# Fitting a nanobody to a helical face of a Penicillium Ndc10 domain protein

The site on this Ndc10 domain-containing protein from Penicillium posed a mixed chemical problem. Its helices presented aromatic and aliphatic side chains among glutamates, serines and glutamines, so a binder had to cover greasy surface without stranding the polar groups beside it. All structures and outcomes here were computed, and none was tested experimentally.

Target sequence: MQQASSIALGTTRADLAGFAMEQYLQWNQMKRTHNFFPHGTSFIPTWLLRYNIIERMGVARPPFSALIVLLNQYQDIPLVNQFIFPELMAMKNRALDLDRHALYSYCEQLISWEEEI

Starting nanobody: QVQLVESGGGLVQPGGSLRLSCVASGFTYSSATMNWFRQAPGKEREFVAGVLSYGGRTYYADSVKGRFTVSRDDAKNTVYLQMNSLKPEDTGVYYCKRVSLYEDLNLWGQGTQVTVSS

Modelled complex:
Amino acid sequence: MQQASSIALGTTRADLAGFAMEQYLQWNQMKRTHNFFPHGTSFIPTWLLRYNIIERMGVARPPFSALIVLLNQYQDIPLVNQFIFPELMAMKNRALDLDRHALYSYCEQLISWEEEI
Amino acid sequence: QVQLVESGGGLVQPGGSLRLSCVASGFTYSSATMNWFRQAPGKEREFVAGVLSYGGRTYYADSVKGRFTVSRDDAKNTVYLQMNSLKPEDTGVYYCKRVSLYEDLNLWGQGTQVTVSS
């Protein structure tokens, strides 16, 4: 009982870490133009869903870092390079304080540009 | 029912000014990213200006930067577009959009006509 519980907890703990790594890699490897998306979803909503999962697991990038990962895949929208990157650079250390709300707001603007351009 | 209604369009001479309003009705306007788009006859709809729900940050198409100002008044459920130094190429129908992460949940206004001519 005690030995089996410890082994089960250790196995559960090891499985949780391996599972967390797998979820992080799946999120980090998402490609805007090559990923399969379920019915009624687009890239950013799926990317955010997976980000939310890894955030709850404690392995997500901070919102600013996650935003940079996303923006690297949206450089074909000229407004990203013209306005978003310069604005983030002008924030300097304040960019590190961007929170989850900020990340979602930038995602909304990216979706709107992508949908309408 | 939630609706967006644009107003403030009209006929104006080059160099003139107009202020567009976009009022949300039917639901309490929650914090959301709001965009203005415009469409001239025979052209594709284009982005004009946006204001994020985060920090009130604003973005402008290069063609209107320095001449247009977008702002929001969440207490009145209203977004404004102040258009100064208007040019004939600013002519078109201006649409307000409440942005959603899911395309089918976007809200669009019906548009307001802006005409800039001598």

Numbering runs sequentially along each chain, without an antibody scheme. In the starting model, the nanobody's CDR1 and CDR3 met the target helix carrying Glu108, Gln109 and Ser112, while CDR2 stretched from target His101 to Phe83 and Glu87. Each design was built on the best design so far and compared with it.

## 1. Position 100

The first design had tyrosine in place of Ser100, a CDR3 residue that only grazed target Ile111. It was predicted to bind worse. The ring made no more contact than serine had, leaving the loss unexplained, and serine stayed.

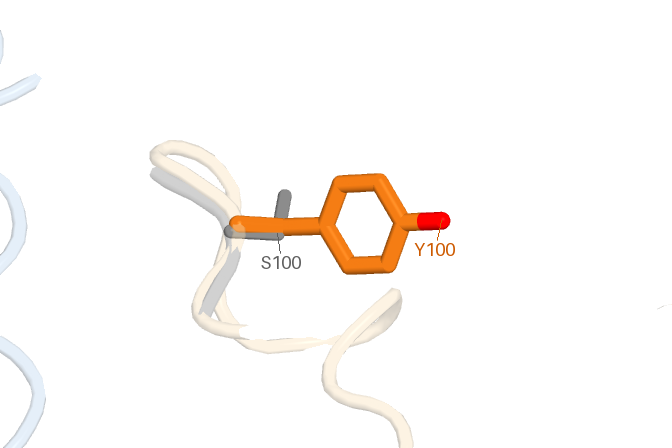
Tyrosine in place of Ser100, with no target residue near enough to draw; close-ups show old side chains in gray, new ones in orange and target residues in blue. Only one of the repeated predictions is pictured each time, with dashes for its possible hydrogen bonds; a bond that most other predictions lack is treated as absent in the text.

## 2. Position 54

Arginine went in place of Tyr54 in CDR2, which lay against target Leu98, His101 and Ala102 and hydrogen-bonded through its backbone to target Ser105. The mutation was predicted to impair binding severely, and no reliable complex emerged. A long, positively charged side chain may have suited this partly nonpolar patch poorly.

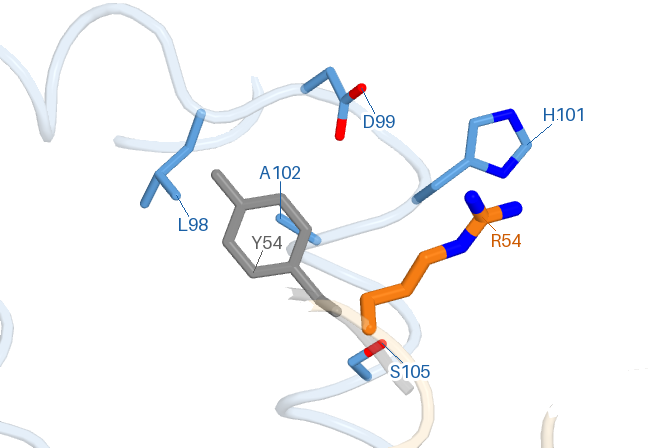
Arginine in place of Tyr54, with target Leu98, Asp99, His101, Ala102 and Ser105.

## 3. Position 57

Glycine in place of Arg57 removed a CDR2 side chain that rested on target Glu87 and Met91 and formed a salt bridge with the glutamate. This was expected to reduce affinity. Glycine scarcely reached Glu87, and nanobody Ser53 and Tyr54 shifted partners. Lost surface coverage or a floppier loop could have been responsible, and arginine was kept.

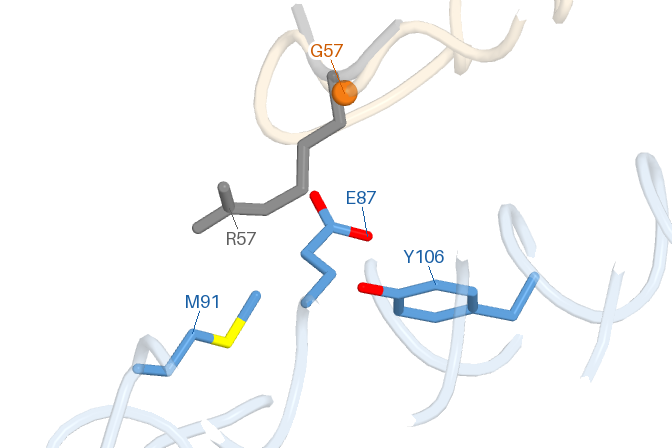
Glycine in place of Arg57, with target Glu87, Met91 and Tyr106.

## 4. Positions 54, 99 and 103

This design combined histidine in place of Tyr54, lysine in place of Val99 and aspartate in place of Glu103. The tyrosine had covered target His101 and Ala102; in CDR3, the valine had sat on target Glu108 and Ser112, and the glutamate had brushed target Glu115. Predicted binding was far worse, with no dependable placement. Lysine may have crowded the valine's seat, but the mutations could not be separated.

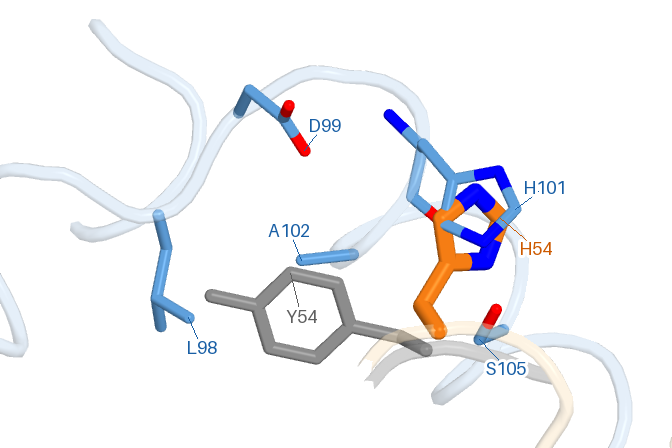
Histidine in place of Tyr54, overlaid on the earlier pose, with target Leu98, His101, Ala102 and Ser105.

## 5. Positions 35, 54 and 101

Arginine was put in place of Asn35, Tyr54 and Leu101. Asn35 in CDR1 had hydrogen-bonded to target Gln109 and Ser112, Tyr54 had lain beside target His101, and Leu101 in CDR3 had nestled among target Leu48, Tyr104, Cys107, Glu108 and Ile111. Affinity was expected to fall sharply, and the docking became uncertain. Arginine at 54 had done as much alone, so this said little about the other two.

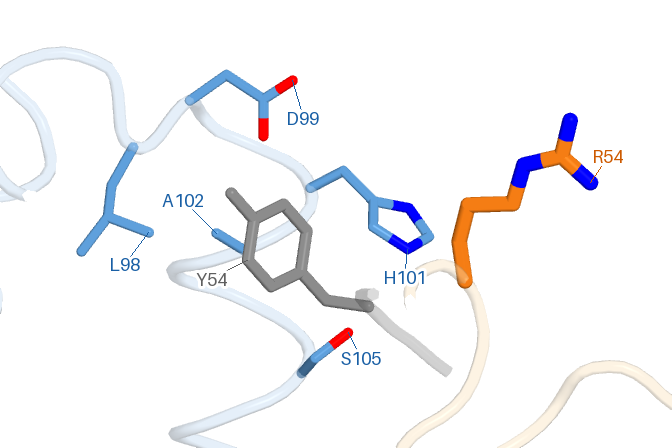
Arginine in place of Tyr54, overlaid on the earlier pose, with target Leu98, Asp99, His101 and Ala102.

## 6. Position 52

Next came tyrosine in place of Leu52, a CDR2 residue pressed against target Ser105, Tyr106 and Gln109. The design was predicted to bind much worse and had no trustworthy pose. The ring was probably too large for a position so close to the helix.

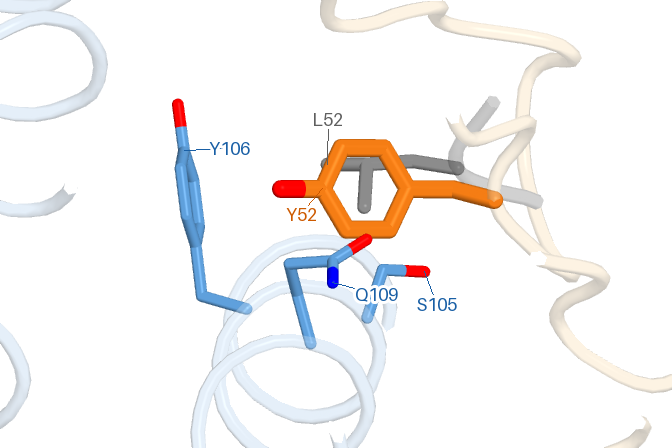
Tyrosine in place of Leu52, with target Ser105, Tyr106 and Gln109.

## 7. Positions 52, 101 and 103

Here aspartate stood in place of Leu52, valine in place of Leu101 and lysine in place of Glu103. The old residues had met the target around Gln109, around Tyr104 and marginally at Glu115, respectively. Together the mutations were predicted to impair binding greatly, leaving the complex ill defined. Burying aspartate against neutral side chains was a plausible cost, though it was not tested alone.

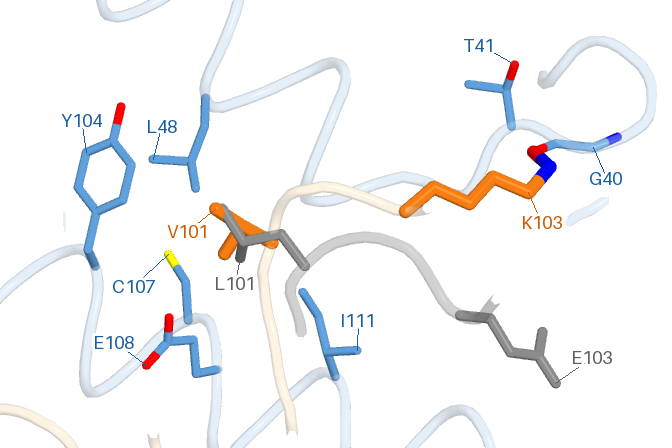
Valine in place of Leu101 and lysine in place of Glu103, with target Leu48, Tyr104, Cys107, Glu108 and Ile111.

## 8. Position 53

Tyrosine in place of Ser53 exchanged a small CDR2 residue that hydrogen-bonded to target Ser105. A large drop in affinity was predicted, without a credible binding mode. There was probably room here for a hydroxyl but not for the ring carrying it.

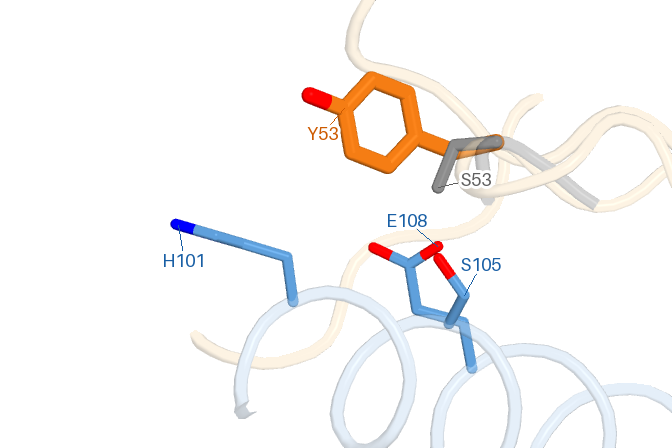
Tyrosine in place of Ser53, with target His101, Ser105 and Glu108.

## 9. Position 59

The design carried tryptophan in place of Tyr59, a CDR2 residue that contacted target Phe83, Ile84 and Trp113 and hydrogen-bonded to target Glu87. It was predicted to bind better and became the best design so far. Tryptophan kept those interactions and also reached target Tyr106 and Gln109, probably because the indole covered more surface while still offering a hydrogen-bond donor. Nearby, nanobody Ser53 switched its hydrogen bond to target Glu108, and Tyr54 gained one to target Asp99.

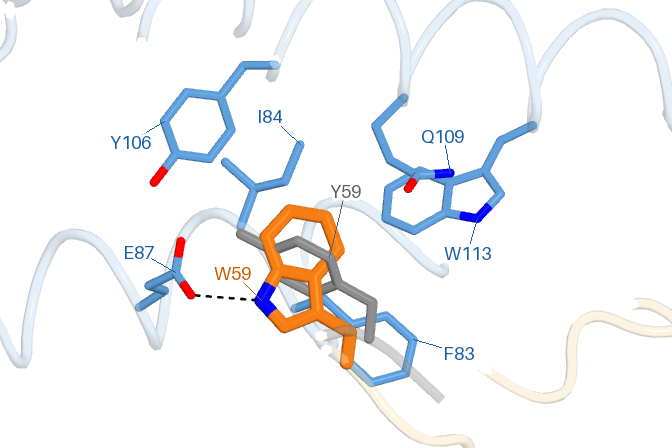
Tryptophan in place of Tyr59, with target Phe83, Ile84, Glu87, Tyr106, Gln109 and Trp113.

## 10. Positions 31, 35 and 54

Glutamate went in place of both Ser31 and Tyr54, with leucine in place of Asn35. Ser31 in CDR1 had skimmed target Glu108, Tyr54 had bonded to target Asp99, and Asn35 to target Gln109 and Ser112. The combination was expected to reduce affinity heavily and gave no settled pose. Acids placed near acids may have repelled, and leucine could not supply the asparagine's hydrogen bonds.

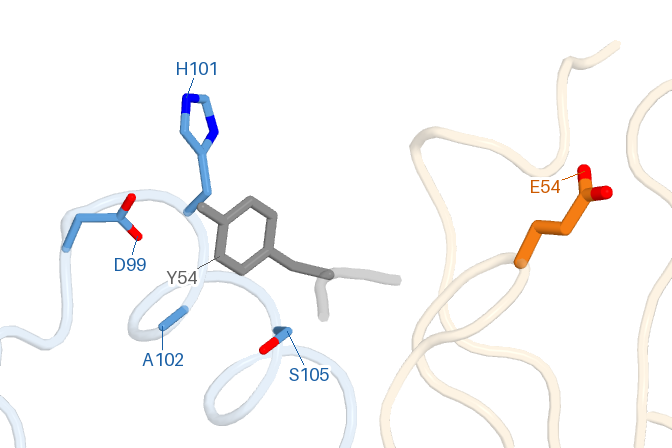
Glutamate in place of Tyr54, overlaid on the earlier pose, with target Asp99, His101, Ala102 and Ser105.

## 11. Positions 35, 99 and 100

This design had histidine in place of both Asn35 and Val99, and tyrosine in place of Ser100. Asn35 had bonded to target Gln109 and Ser112, Val99 had touched target Glu108, Ile111 and Ser112, and Ser100 had just reached Glu108. It was predicted to bind far worse and could not be placed reliably. The histidines may have crowded the helix, and tyrosine at 100 had already been unfavorable alone.

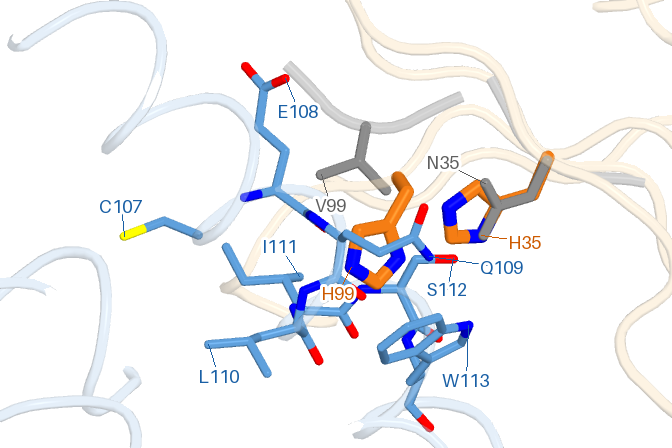
Histidine in place of Val99 and Asn35, overlaid on the earlier pose, with target Glu108, Gln109, Ile111 and Ser112.

## 12. Positions 35, 99 and 101

Threonine in place of Asn35, arginine in place of Val99 and valine in place of Leu101 altered contacts along the target helix from Tyr104 to Ser112. They were predicted to impair binding severely. Threonine lost the hydrogen bonds to target Gln109 and Ser112, and valine no longer reached target Cys107 or Ile111. Arginine formed a salt bridge with target Glu115 but gave up Glu108 and Ser112. The new ion pair apparently could not make up for the poorer fit.

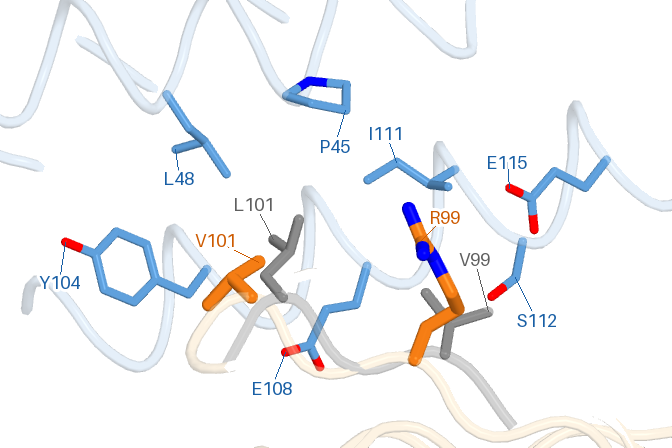
Valine in place of Leu101 and arginine in place of Val99, with target Leu48, Tyr104, Glu108, Ile111 and Glu115.

## 13. Position 54

Asparagine was tried in place of Tyr54, which contacted target Asp99, His101 and Ala102. Predicted binding was essentially unchanged, and tyrosine was retained. Asparagine still touched His101 and Ala102 but lost Asp99, suggesting that neither the ring nor that hydrogen bond was essential.

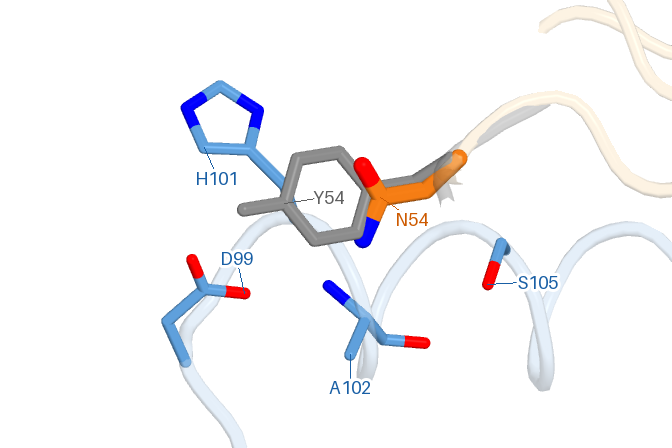
Asparagine in place of Tyr54, with target Asp99, His101, Ala102 and Ser105.

## 14. Positions 35, 54 and 59

The mutations were tyrosine in place of Asn35, histidine in place of Tyr54 and phenylalanine in place of Trp59. The old side chains had hydrogen-bonded to target Gln109 and Ser112, to Asp99 and to Glu87, respectively. Affinity was expected to drop steeply, and no convincing complex formed. Tyrosine may have been too bulky at 35, and phenylalanine had no donor for Glu87, but neither effect was isolated.

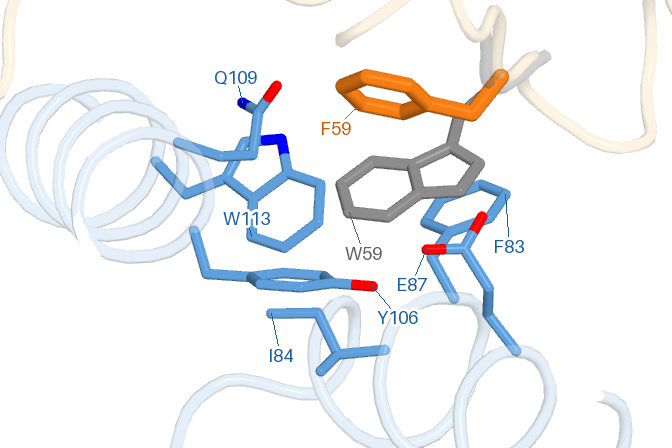
Phenylalanine in place of Trp59, overlaid on the earlier pose, with target Phe83, Ile84, Glu87 and Trp113.

## 15. Positions 34, 52 and 59

This design had threonine in place of Met34, asparagine in place of Leu52 and tyrosine in place of Trp59. Met34 in CDR1 had made no lasting target contact, Leu52 by now touched only target Gln109, and Trp59 had covered the patch around target Phe83 and Trp113. The set was predicted to improve binding, and all three mutations were carried forward.

Asn52 hydrogen-bonded to the backbone and side chain of target Ser105 and to Gln109. Tyr59 kept the tryptophan's partners except target Tyr106, Thr34 stayed out of contact, and nanobody Asp62 gained a hydrogen bond to target Gln82. A compact, neutral amide matching a polar stretch of helix was the likeliest explanation, although an indirect contribution from Thr34 could not be excluded.

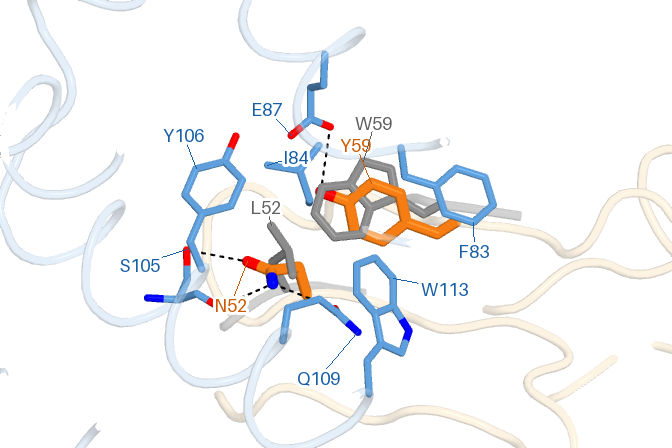
Tyrosine in place of Trp59 and asparagine in place of Leu52, with target Phe83, Glu87, Ser105, Gln109 and Trp113.

## 16. Positions 54, 100 and 101

Phenylalanine went in place of both Tyr54 and Leu101, with threonine in place of Ser100. Tyr54 had touched target His101, Ala102 and Ser105, Leu101 had occupied the patch around target Leu48 and Tyr104, and Ser100 had grazed target Glu108. The design was predicted to bind worse. Phe101 added target Ile44 and Pro45, Phe54 lost Ser105, and Thr100 remained marginal. These contacts did not clearly explain the decline.

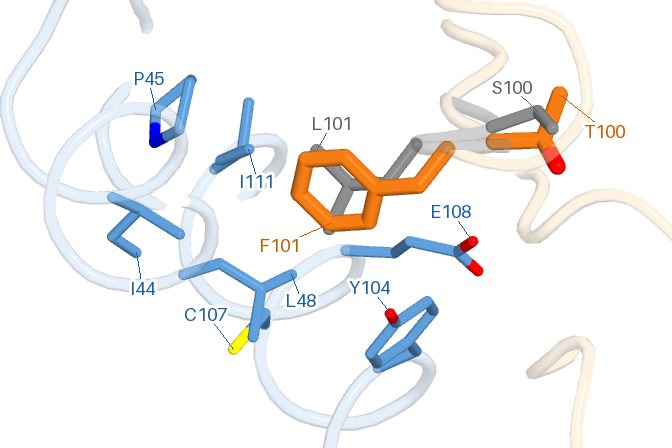
Phenylalanine in place of Leu101 and threonine in place of Ser100, with target Ile44, Pro45, Leu48, Tyr104 and Ile111.

## 17. Positions 53, 101 and 102

Asparagine in place of Ser53 was combined with lysine in place of Leu101 and valine in place of Tyr102. Ser53 had bonded to target Glu108, while both CDR3 residues had leaned on target Tyr104, with Tyr102 also bonding to target His101. A large loss of affinity was predicted. Asn53 added hydrogen bonds to target His101 and Ser105, but Lys101 lost target Tyr104, Cys107 and Ile111, and Val102 lost both of the tyrosine's partners. Uncovering Tyr104 and putting a charge by a greasy patch may both have hurt.

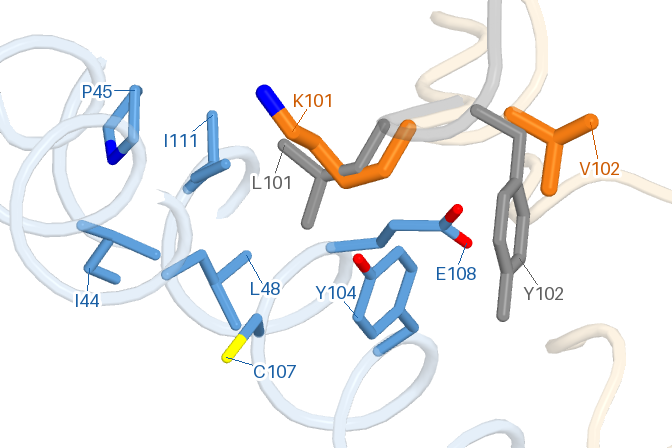
Lysine in place of Leu101 and valine in place of Tyr102, with target Leu48, Tyr104, Cys107, Glu108 and Ile111.

## 18. Position 101

Alanine in place of Leu101 shortened the side chain lying among target Leu48, Tyr104, Cys107, Glu108 and Ile111. The design was predicted to bind about equally well, and leucine stayed. Alanine kept only Tyr104 and Glu108, including the backbone hydrogen bond to the glutamate. The leucine's extra reach apparently mattered little, making valine at 101 an unlikely main culprit in designs 7 and 12.

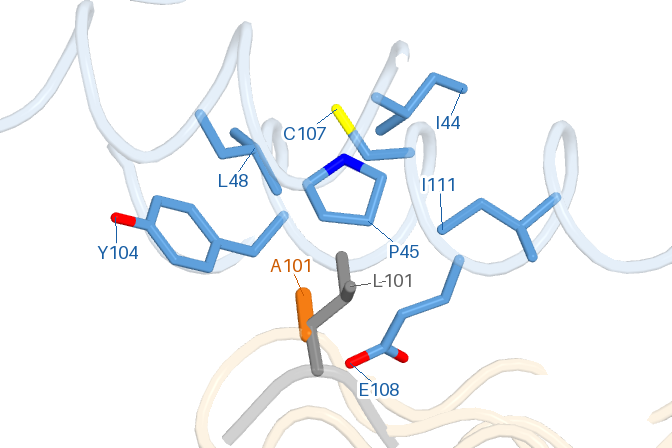
Alanine in place of Leu101, with target Leu48, Tyr104, Cys107, Glu108 and Ile111.

## 19. Position 57

Leucine went in place of Arg57, which formed a salt bridge with target Glu87, hydrogen-bonded to Ser105 and touched Tyr106. Affinity was expected to stay about level, and arginine was kept. Leucine simply rested against Glu87. Taken with the glycine result, this suggested that having a substantial side chain mattered more than its charge.

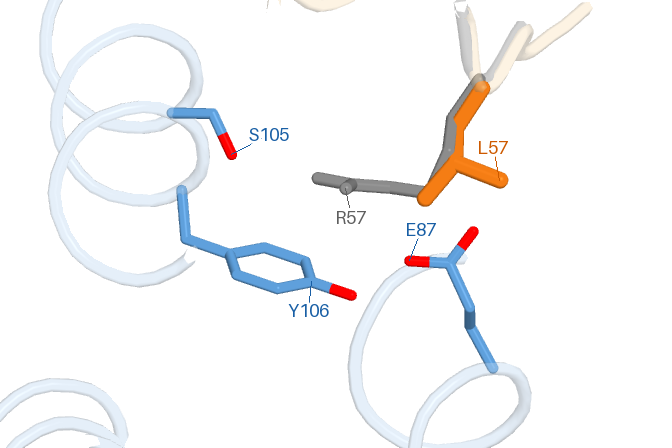
Leucine in place of Arg57, with target Glu87, Ser105 and Tyr106.

## The final design

Design 15 was the best overall, with a confidently modelled interface, and was predicted to bind far better than the start. Because position 59 had returned to tyrosine, it differed only by threonine in place of Met34 and asparagine in place of Leu52.

Final nanobody: QVQLVESGGGLVQPGGSLRLSCVASGFTYSSATTNWFRQAPGKEREFVAGVNSYGGRTYYADSVKGRFTVSRDDAKNTVYLQMNSLKPEDTGVYYCKRVSLYEDLNLWGQGTQVTVSS

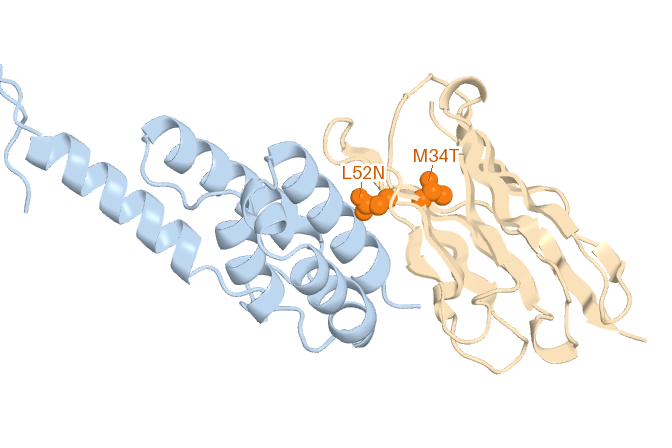
The final complex, with the target in pale blue, the nanobody in pale orange and side chains that differ from the start as orange spheres.

## What this target wants

The predictions favored compact, neutral hydrogen-bonding residues facing target Ser105, Glu108, Gln109 and Ser112, supplied by nanobody Thr33, Asn35, Asn52 and Ser53. Every design that replaced Asn35 fared far worse, though each carried other mutations. At nanobody position 59 they favored an aromatic ring with a donor, tyrosine or tryptophan, to cover target Phe83, Ile84 and Trp113 and bond to Glu87, with framework Phe47 alongside. In the nanobody's CDR3, the preferred arrangement had Val99 against the helix, Lys97 paired with target Glu115 and Tyr102 on target Tyr104.

Some nanobody positions were more forgiving: 54 accepted asparagine, 57 leucine and 101 alanine. The predictions argued against tyrosine at 52, 53 or 100, arginine at 54 and glycine at 57, and less directly against charges at 52, 99 or 101. Despite the target's glutamates, they favored close fit and matched hydrogen bonds over added positive charge.